Fitting a nanobody to the acidic face of a helical bundle

A surface rich in carboxylates poses a chemical problem: its charged groups are comfortable in water, and a binder that covers them must make up for the water it displaces. The target here, a bacterial four-helix bundle protein, presented such a surface, with leucines and lysines among the acids. All structures and binding effects described below were computed, and none was tested experimentally.

Target sequence: MVKDFDELEVYKMAGELTRLVYSLTEEFPEKEKFNIVSQLRRAVASIGANIAEGYGRFHYKENVQFCRQARGSLAEVKHFLILSKELKYVPESKYLDFLEKYENLKIRLNNYIKSIGKRNI

Starting nanobody: QVQLQESGGGLVQAGGSLRLSCAASGSDVSTSRNGWYRQAPGKEREFVAAILSSGSIHYADSVKGRFTISRDNAKNTVYLQMNSLKPEDTAVYYCAVKDLRGREKVYWGQGTQVTVSS

A model of the two together, with the target as the first chain:
Amino acid sequence: MVKDFDELEVYKMAGELTRLVYSLTEEFPEKEKFNIVSQLRRAVASIGANIAEGYGRFHYKENVQFCRQARGSLAEVKHFLILSKELKYVPESKYLDFLEKYENLKIRLNNYIKSIGKRNI
Amino acid sequence: QVQLQESGGGLVQAGGSLRLSCAASGSDVSTSRNGWYRQAPGKEREFVAAILSSGSIHYADSVKGRFTISRDNAKNTVYLQMNSLKPEDTAVYYCAVKDLRGREKVYWGQGTQVTVSS
Repeated sequence: MVKDFDELEVYKMAGELTRLVYSLTEEFPEKEKFNIVSQLRRAVASIGANIAEGYGRFHYKENVQFCRQARGSLAEVKHFLILSKELKYVPESKYLDFLEKYENLKIRLNNYIKSIGKRNI
Repeated sequence: QVQLQESGGGLVQAGGSLRLSCAASGSDVSTSRNGWYRQAPGKEREFVAAILSSGSIHYADSVKGRFTISRDNAKNTVYLQMNSLKPEDTAVYYCAVKDLRGREKVYWGQGTQVTVSS
């Protein structure tokens, strides 16, 4: 039995992606500090935050809505990583590292959302 | 201990085809990232193609439409079908596996030479 949100696999995976994005953006140009870096770090950190907030809600429909917000933030992270690759801030090998974690988190988050609905039928 | 064995390289005329194979042991190709990279003399190793653990497939722009990566989970083997080969495809081709269950370590094969004559 999961005791709290920080034992959820989907939450741990969001944390892994967050740490990767913070590491990648450390090497971005200074001119992007309050631009791409700021937006990207906010979006990726919001994934775990929304999972945690949803877990703390009494009603499963609220939990699902927060998880859908997390899914939206995940898409936003990919947008900025595509842009960052196009701008040559992220080499191909690092972009593949990102895609791996992104795709696996997307799958896990979708499954987590489904599991919330099943428990409340 | 992951071990990778490439095969299928050789000499081919421009416009020809080759199929590279990468037999893996010590890892499960169905749950790992499997990729092909190449290195021409005097150049850095460059990305060619990968199947991510999700199953999604990605190619370098220079090979899109000509190369196809695939895997056979029953044989624990990854393939690279190379069609419409050009002299600039000449390189040593390496398969690589990244195991995502533990440390993010990349394992490399010994490489197989592909030479495309004009």

Numbering runs sequentially along each chain and follows no antibody scheme. In the starting model, the nanobody's Arg33 in CDR1 formed salt bridges with target Asp97 and Glu100. CDR2 lay along target Leu99, Glu100, Glu103 and Asn104, CDR3 reached Asp97, Glu100 and Lys101, and framework Phe47 rested on target Glu92 and Leu96. Each mutant was compared with the parent sequence, meaning the best design so far. Mutated residues always belong to the nanobody.

The first mutant, with valine in place of Ser53 and aspartate in place of Ser54, ranked far lower. These CDR2 serines had made hydrogen bonds, Ser53 to target Glu100 and Asn104, and Ser54 to Glu103. No reliable pose emerged, plausibly because hydroxyl donors were removed and a negative charge was set beside acids.

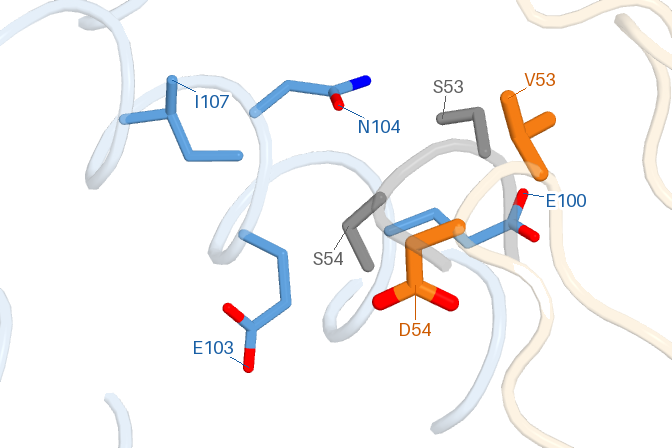
Val53 and Asp54 near target Glu100, Glu103 and Asn104, with old side chains gray, new ones orange and target residues blue. These views use one predicted model apiece and draw its polar contacts as dashes; the discussion ignores those that don't recur across predictions.

Serine in place of Leu52, with aspartate in place of Ser53, was computed to be strongly unfavorable. Leu52 had lain against target Leu99 and Glu100, and the mutant could not be placed with confidence. Lost nonpolar contact and charge repulsion could both have contributed.

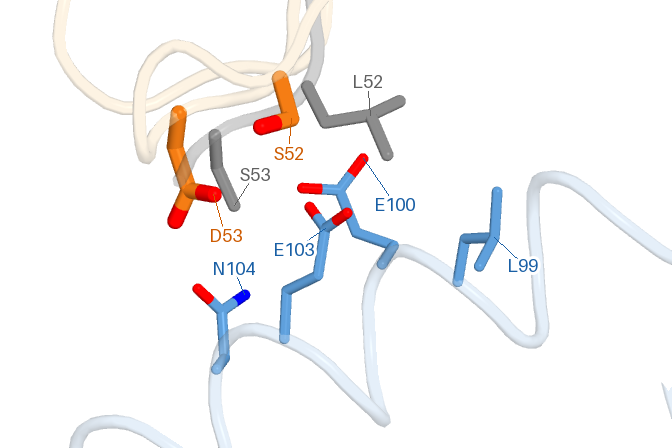
Ser52 and Asp53, overlaid on the parent pose, near target Leu99 and Glu100.

With tyrosine in place of Ser53 and aspartate in place of Glu104, the modelled interface deteriorated. Tyr53 kept the backbone hydrogen bond to target Glu100 but lost serine's side-chain bonds. In CDR3, the shorter Asp104 gave up the salt bridge to target Lys101, and Leu100 also lost its contact.

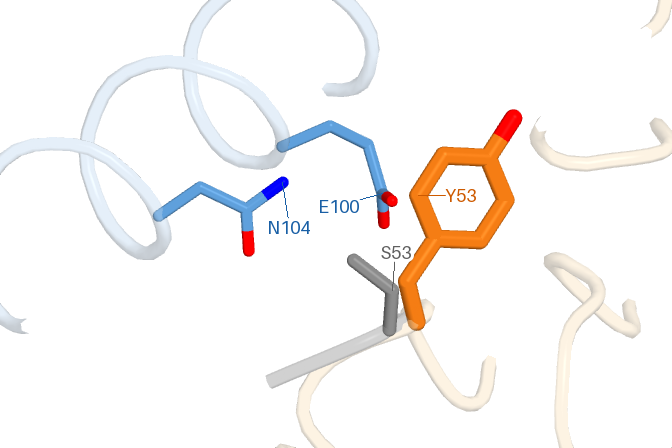
Tyrosine in place of Ser53, beside target Glu100 and Asn104.

Glycine in place of His58, with methionine in place of Leu100, ranked higher and became the parent sequence. His58 in CDR2 had touched target Leu99, whereas glycine only grazed Glu92 and Leu96; Met100, like leucine, lay against target Glu100. Elsewhere, Phe47 gained contact with target Ser93, and Asp61 and Lys98 gained salt bridges to target Lys88 and Glu100 respectively, although Arg33 retained only its salt bridges. Removing bulk may have let the framework settle closer, but neither mutation was tested alone.

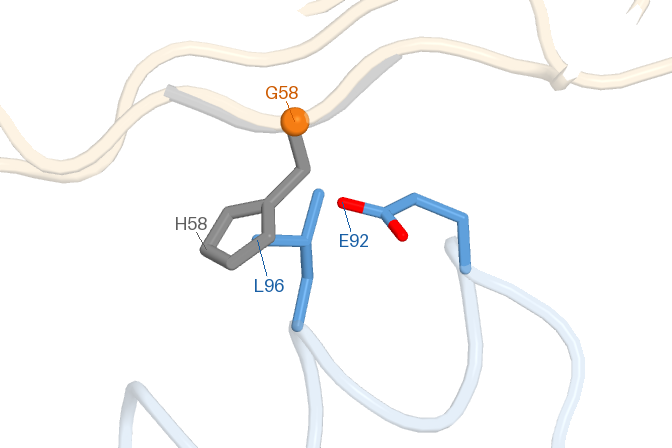
Glycine in place of His58 near target Glu92 and Leu96, with the old binder overlaid on the new pose.

Isoleucine in place of Asp28 and arginine in place of Gly58 were predicted to destabilize the complex. Position 28 in CDR1 made no lasting contact either way. Arg58 reached target Leu99, the pose shifted, and the contacts just gained by Phe47, Asp61 and Lys98 disappeared. This reversal suggested that a side chain at 58 could cost more than its own contact was worth.

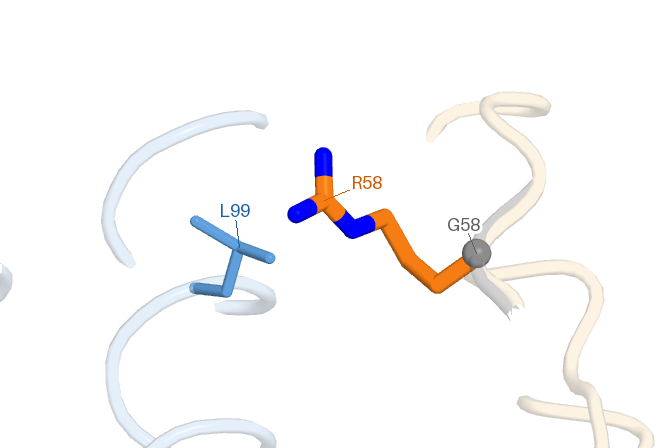
Arginine in place of Gly58 near target Leu99, with the old binder overlaid on the new pose.

Glutamate in place of Arg33, with lysine in place of Ser54, was computed to be favorable, and both were carried forward. Glu33 lost arginine's salt bridges and sat against the like-charged target Asp97, while Lys54 traded a hydrogen bond for packing along target Glu103 and Ile107. Leu52 gained contact with target Leu96 and Ser53 regained hydrogen bonds to Glu100, though the new salt bridges of Asp61 and Lys98 were lost. The CDR2 gains may have outweighed an awkward charge at 33.

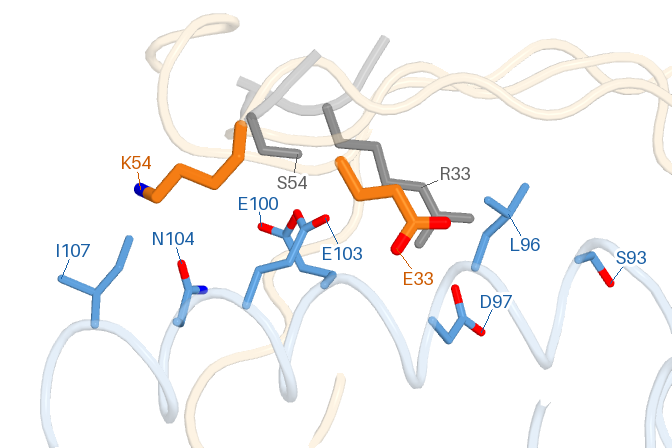
Glu33 and Lys54 with target Asp97, Glu100, Glu103 and Ile107.

A mutant with threonine in place of Ser56 and arginine in place of Lys98 ranked far lower. Ser56 had hydrogen-bonded to target Glu103, and Lys98 had paired with Asp97. Both mutations preserved the relevant chemistry, yet no dependable pose was found, and the contacts did not explain why.

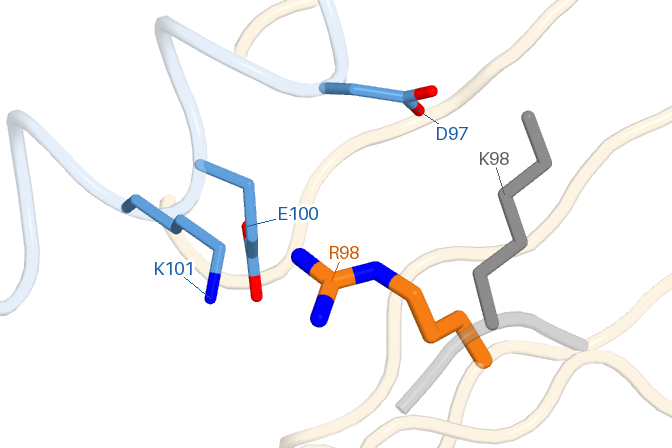
Arginine in place of Lys98, overlaid on the parent pose, near target Asp97 and Glu100.

The modelled interface deteriorated with valine in place of Leu52 and aspartate in place of Arg101. The shorter valine still touched target Leu96 and Glu100 but no longer reached Leu99. Position 101 in CDR3 stayed peripheral, although neighboring Gly102 lost its backbone hydrogen bond to target Lys101. Either loss could have mattered.

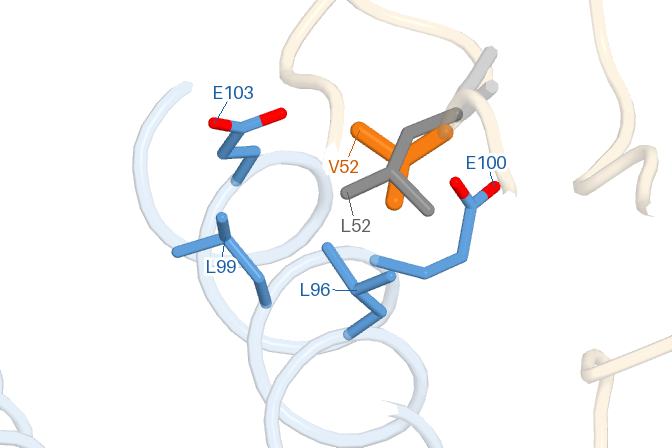
Valine in place of Leu52, with target Leu96, Leu99 and Glu100.

Tyrosine in place of Met100 and asparagine in place of Gly102 were predicted to destabilize the complex greatly. Methionine had stretched across target Asp97, Glu100 and Lys101; tyrosine kept the backbone bond to Lys101 but leaned on Asn104 instead. Asn102 lost glycine's backbone bonds to target Glu16 and Lys101. The pair apparently spoiled the fit of CDR3.

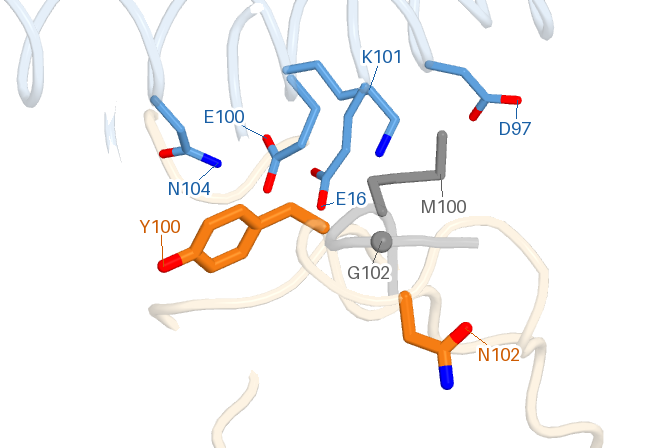
Tyr100 and Asn102 with target Glu16, Lys101 and Asn104.

Isoleucine in place of Glu33, combined with arginine in place of Gly58, ranked far lower. The like-charge contact with target Asp97 was removed, but no credible pose remained. Because Arg58 had already appeared in an unfavorable mutant, isoleucine could not be judged separately.

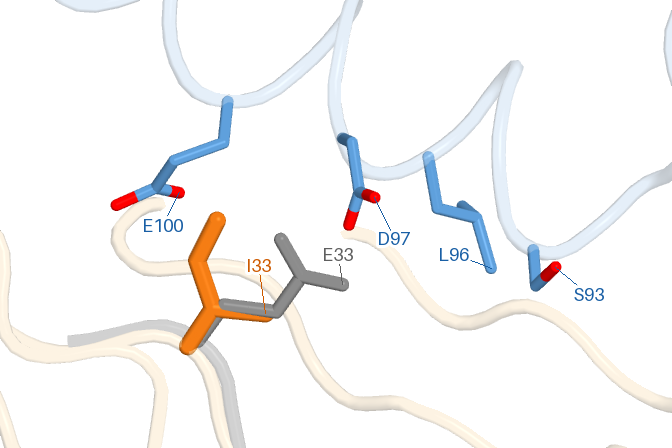
Isoleucine in place of Glu33, overlaid on the parent pose, near target Leu96 and Asp97.

Asparagine in place of both Ser32 and Glu33 was computed to be highly unfavorable. Ser32 had only brushed target Glu100, while Glu33 had rested on Asp97. The mutant's placement was uncertain, suggesting that merely removing the charge at 33 was not enough.

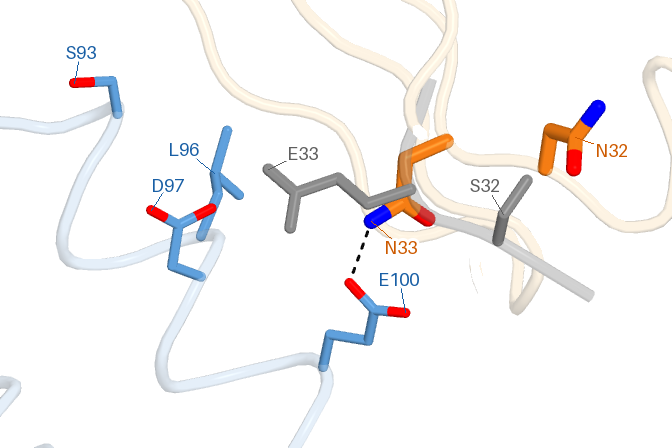
Asn32 and Asn33 near target Asp97 and Glu100.

With tyrosine in place of Lys54 and glycine in place of Tyr59, the modelled interface deteriorated sharply. Lys54 had lain along target Glu103 and Ile107, whereas Tyr59 had scarcely met Glu92. No clear pose formed, perhaps because a positive charge was lost or because glycine loosened the end of CDR2.

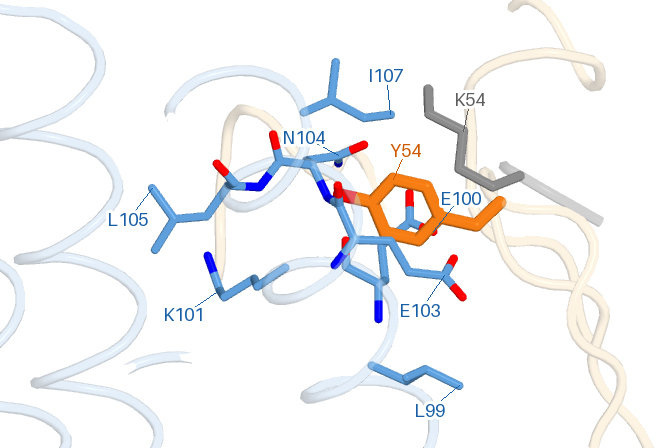
Tyrosine in place of Lys54, overlaid on the parent pose, near target Glu103 and Ile107.

Aspartate in place of both Thr31 and Ser56 ranked far lower. Thr31 had been at the fringe of target Glu100, and Ser56 had bonded to Glu103. Each mutation thus put a carboxylate near another, a likely reason that the model found no convincing pose.

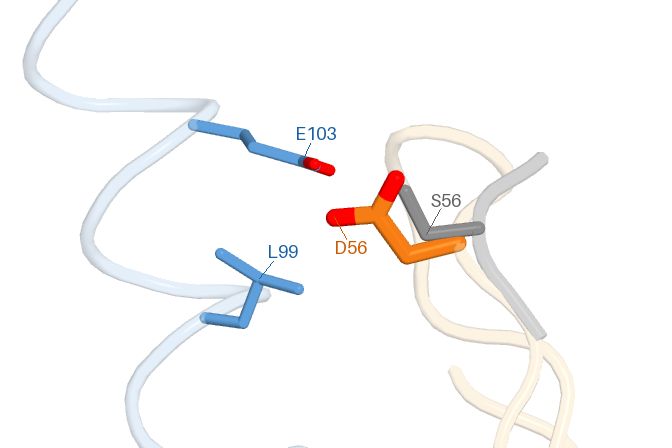
Aspartate in place of Ser56, overlaid on the parent pose, near target Leu99 and Glu103.

Tyrosine in place of Glu33 was predicted to stabilize the complex and entered the parent sequence. Where glutamate had pressed a like charge against target Asp97, tyrosine spread over Leu96, Asp97 and Glu100 and hydrogen-bonded to the side chain and backbone of Asp97. The gain belonged to this mutation alone, and probably reflected broader packing and relief of repulsion, even though the nanobody's Glu104 now lay near target Asp97.

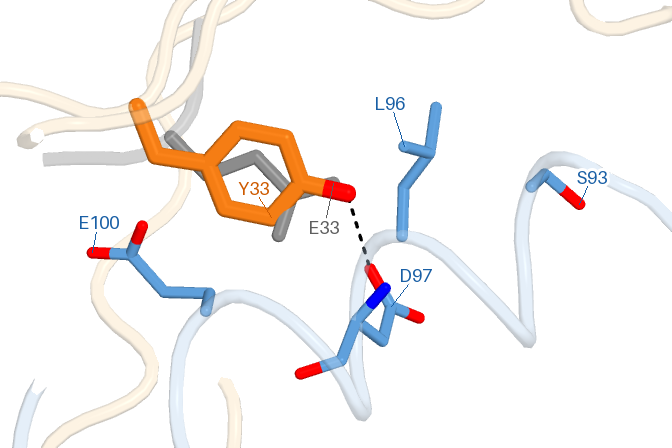
Tyrosine in place of Glu33, with target Leu96, Asp97 and Glu100.

Valine in place of Gly58, with phenylalanine in place of Tyr59, was computed to be strongly unfavorable. Both original residues had made only glancing contact near target Glu92, and the mutant had no trustworthy pose. This fitted a need for space at 58, although the lost hydroxyl at 59 could also have mattered.

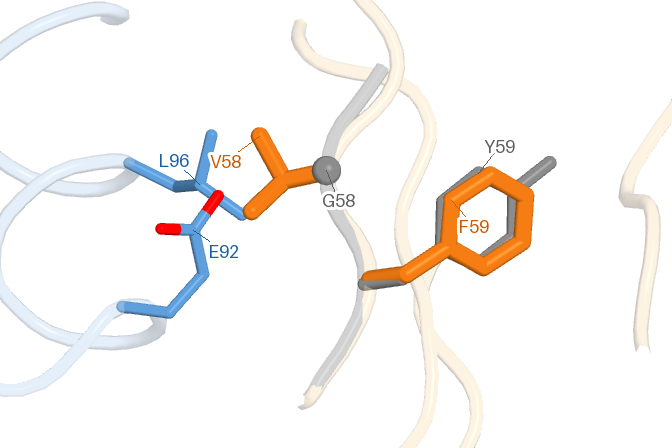
Val58 and Phe59, overlaid on the parent pose, near target Glu92 and Leu96.

Phenylalanine in place of Ser56 and arginine in place of Gly102 ranked about level with the parent sequence, which was retained. Phe56 exchanged a hydrogen bond for packing on target Leu99 and Glu103. Arg102 kept the backbone bond to target Lys101, lost that to Glu16, and paired with Glu9 while approaching the positive Lys12. Gains and losses seemed to cancel.

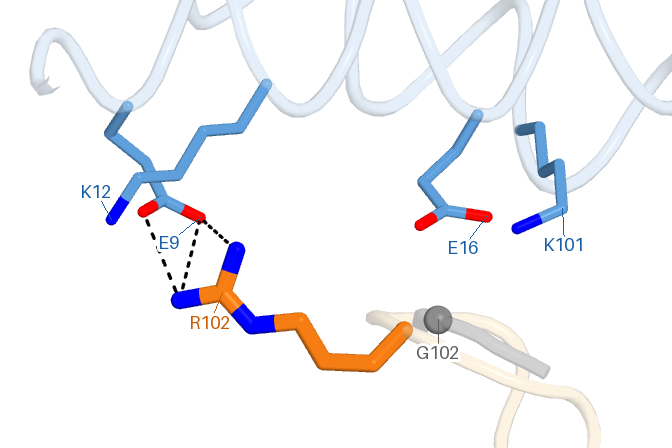
Arginine in place of Gly102, with target Glu9, Lys12, Glu16 and Lys101.

Tryptophan in place of Lys54, with methionine in place of Gly58, was predicted to destabilize the complex severely. The mutant could not be positioned reliably. It removed the lysine beside target Glu103 and added bulk at 58, and either change might have been responsible.

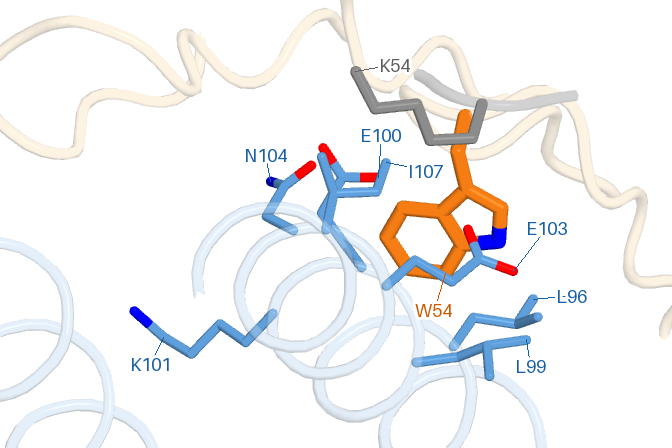
Tryptophan in place of Lys54, overlaid on the parent pose, near target Glu103 and Ile107.

Phenylalanine in place of Tyr33, with lysine in place of Arg103, was computed to be roughly neutral and was not carried forward. Phe33 still covered target Leu96 and Glu100 but lost the contacts with Asp97, while position 103 in CDR3 made no steady contact in either form. The ring therefore appeared to matter more than its hydroxyl.

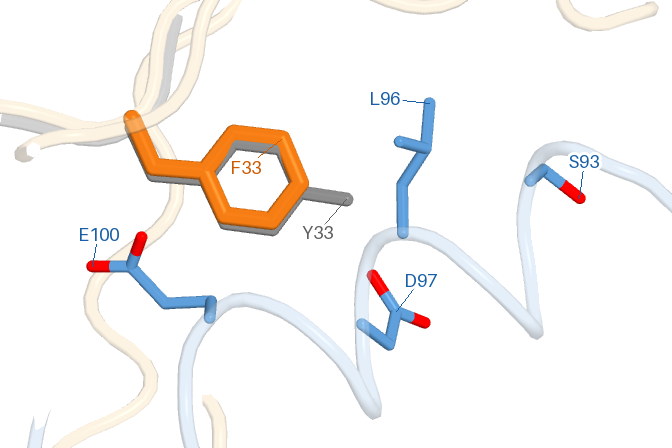
Phenylalanine in place of Tyr33, with target Leu96, Asp97 and Glu100.

The best design overall carried Tyr33, Lys54, Gly58 and Met100. It ranked far higher than the starting nanobody, and its interface was predicted with confidence.

Final sequence: QVQLQESGGGLVQAGGSLRLSCAASGSDVSTSYNGWYRQAPGKEREFVAAILSKGSIGYADSVKGRFTISRDNAKNTVYLQMNSLKPEDTAVYYCAVKDMRGREKVYWGQGTQVTVSS

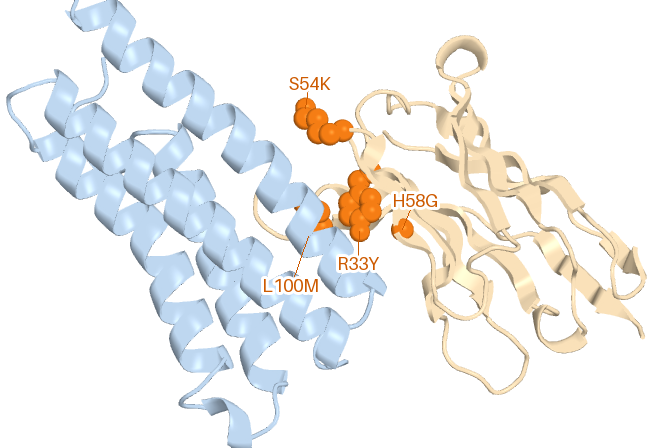
The final complex, with the target pale blue, the nanobody pale orange and side chains that differ from the start as orange spheres.

The predictions favored a binder that covered the target's leucines and the carbon stems of its charged residues while offering hydrogen bonds to the acids. The clearest preference was for an aromatic ring at 33, over target Leu96 and Glu100. The others rested on paired mutations and were less certain: leucine at 52 to reach target Leu99, serine at 53 to bond with Glu100, lysine at 54 along Glu103 and Ile107, and flexible methionine at 100 across Asp97, Glu100 and Lys101. Glycine at 58 seemed to leave room for the framework, where Phe47 packed against the helix and Asp61 paired with target Lys88 in the final model. Lys98 supplied a salt bridge to target Asp97, while Ser56 and Gly102 added hydrogen bonds but tolerated joint replacement by phenylalanine and arginine.

The predictions disfavored mutants with aspartate at 53, 54 or 56, a shorter residue at 52, aromatic bulk at 53, 54 or 100, or a side chain restored at 58. Charge alone was an incomplete guide to this acidic site, since the best design held a neutral ring where the starting nanobody had a salt-bridging arginine.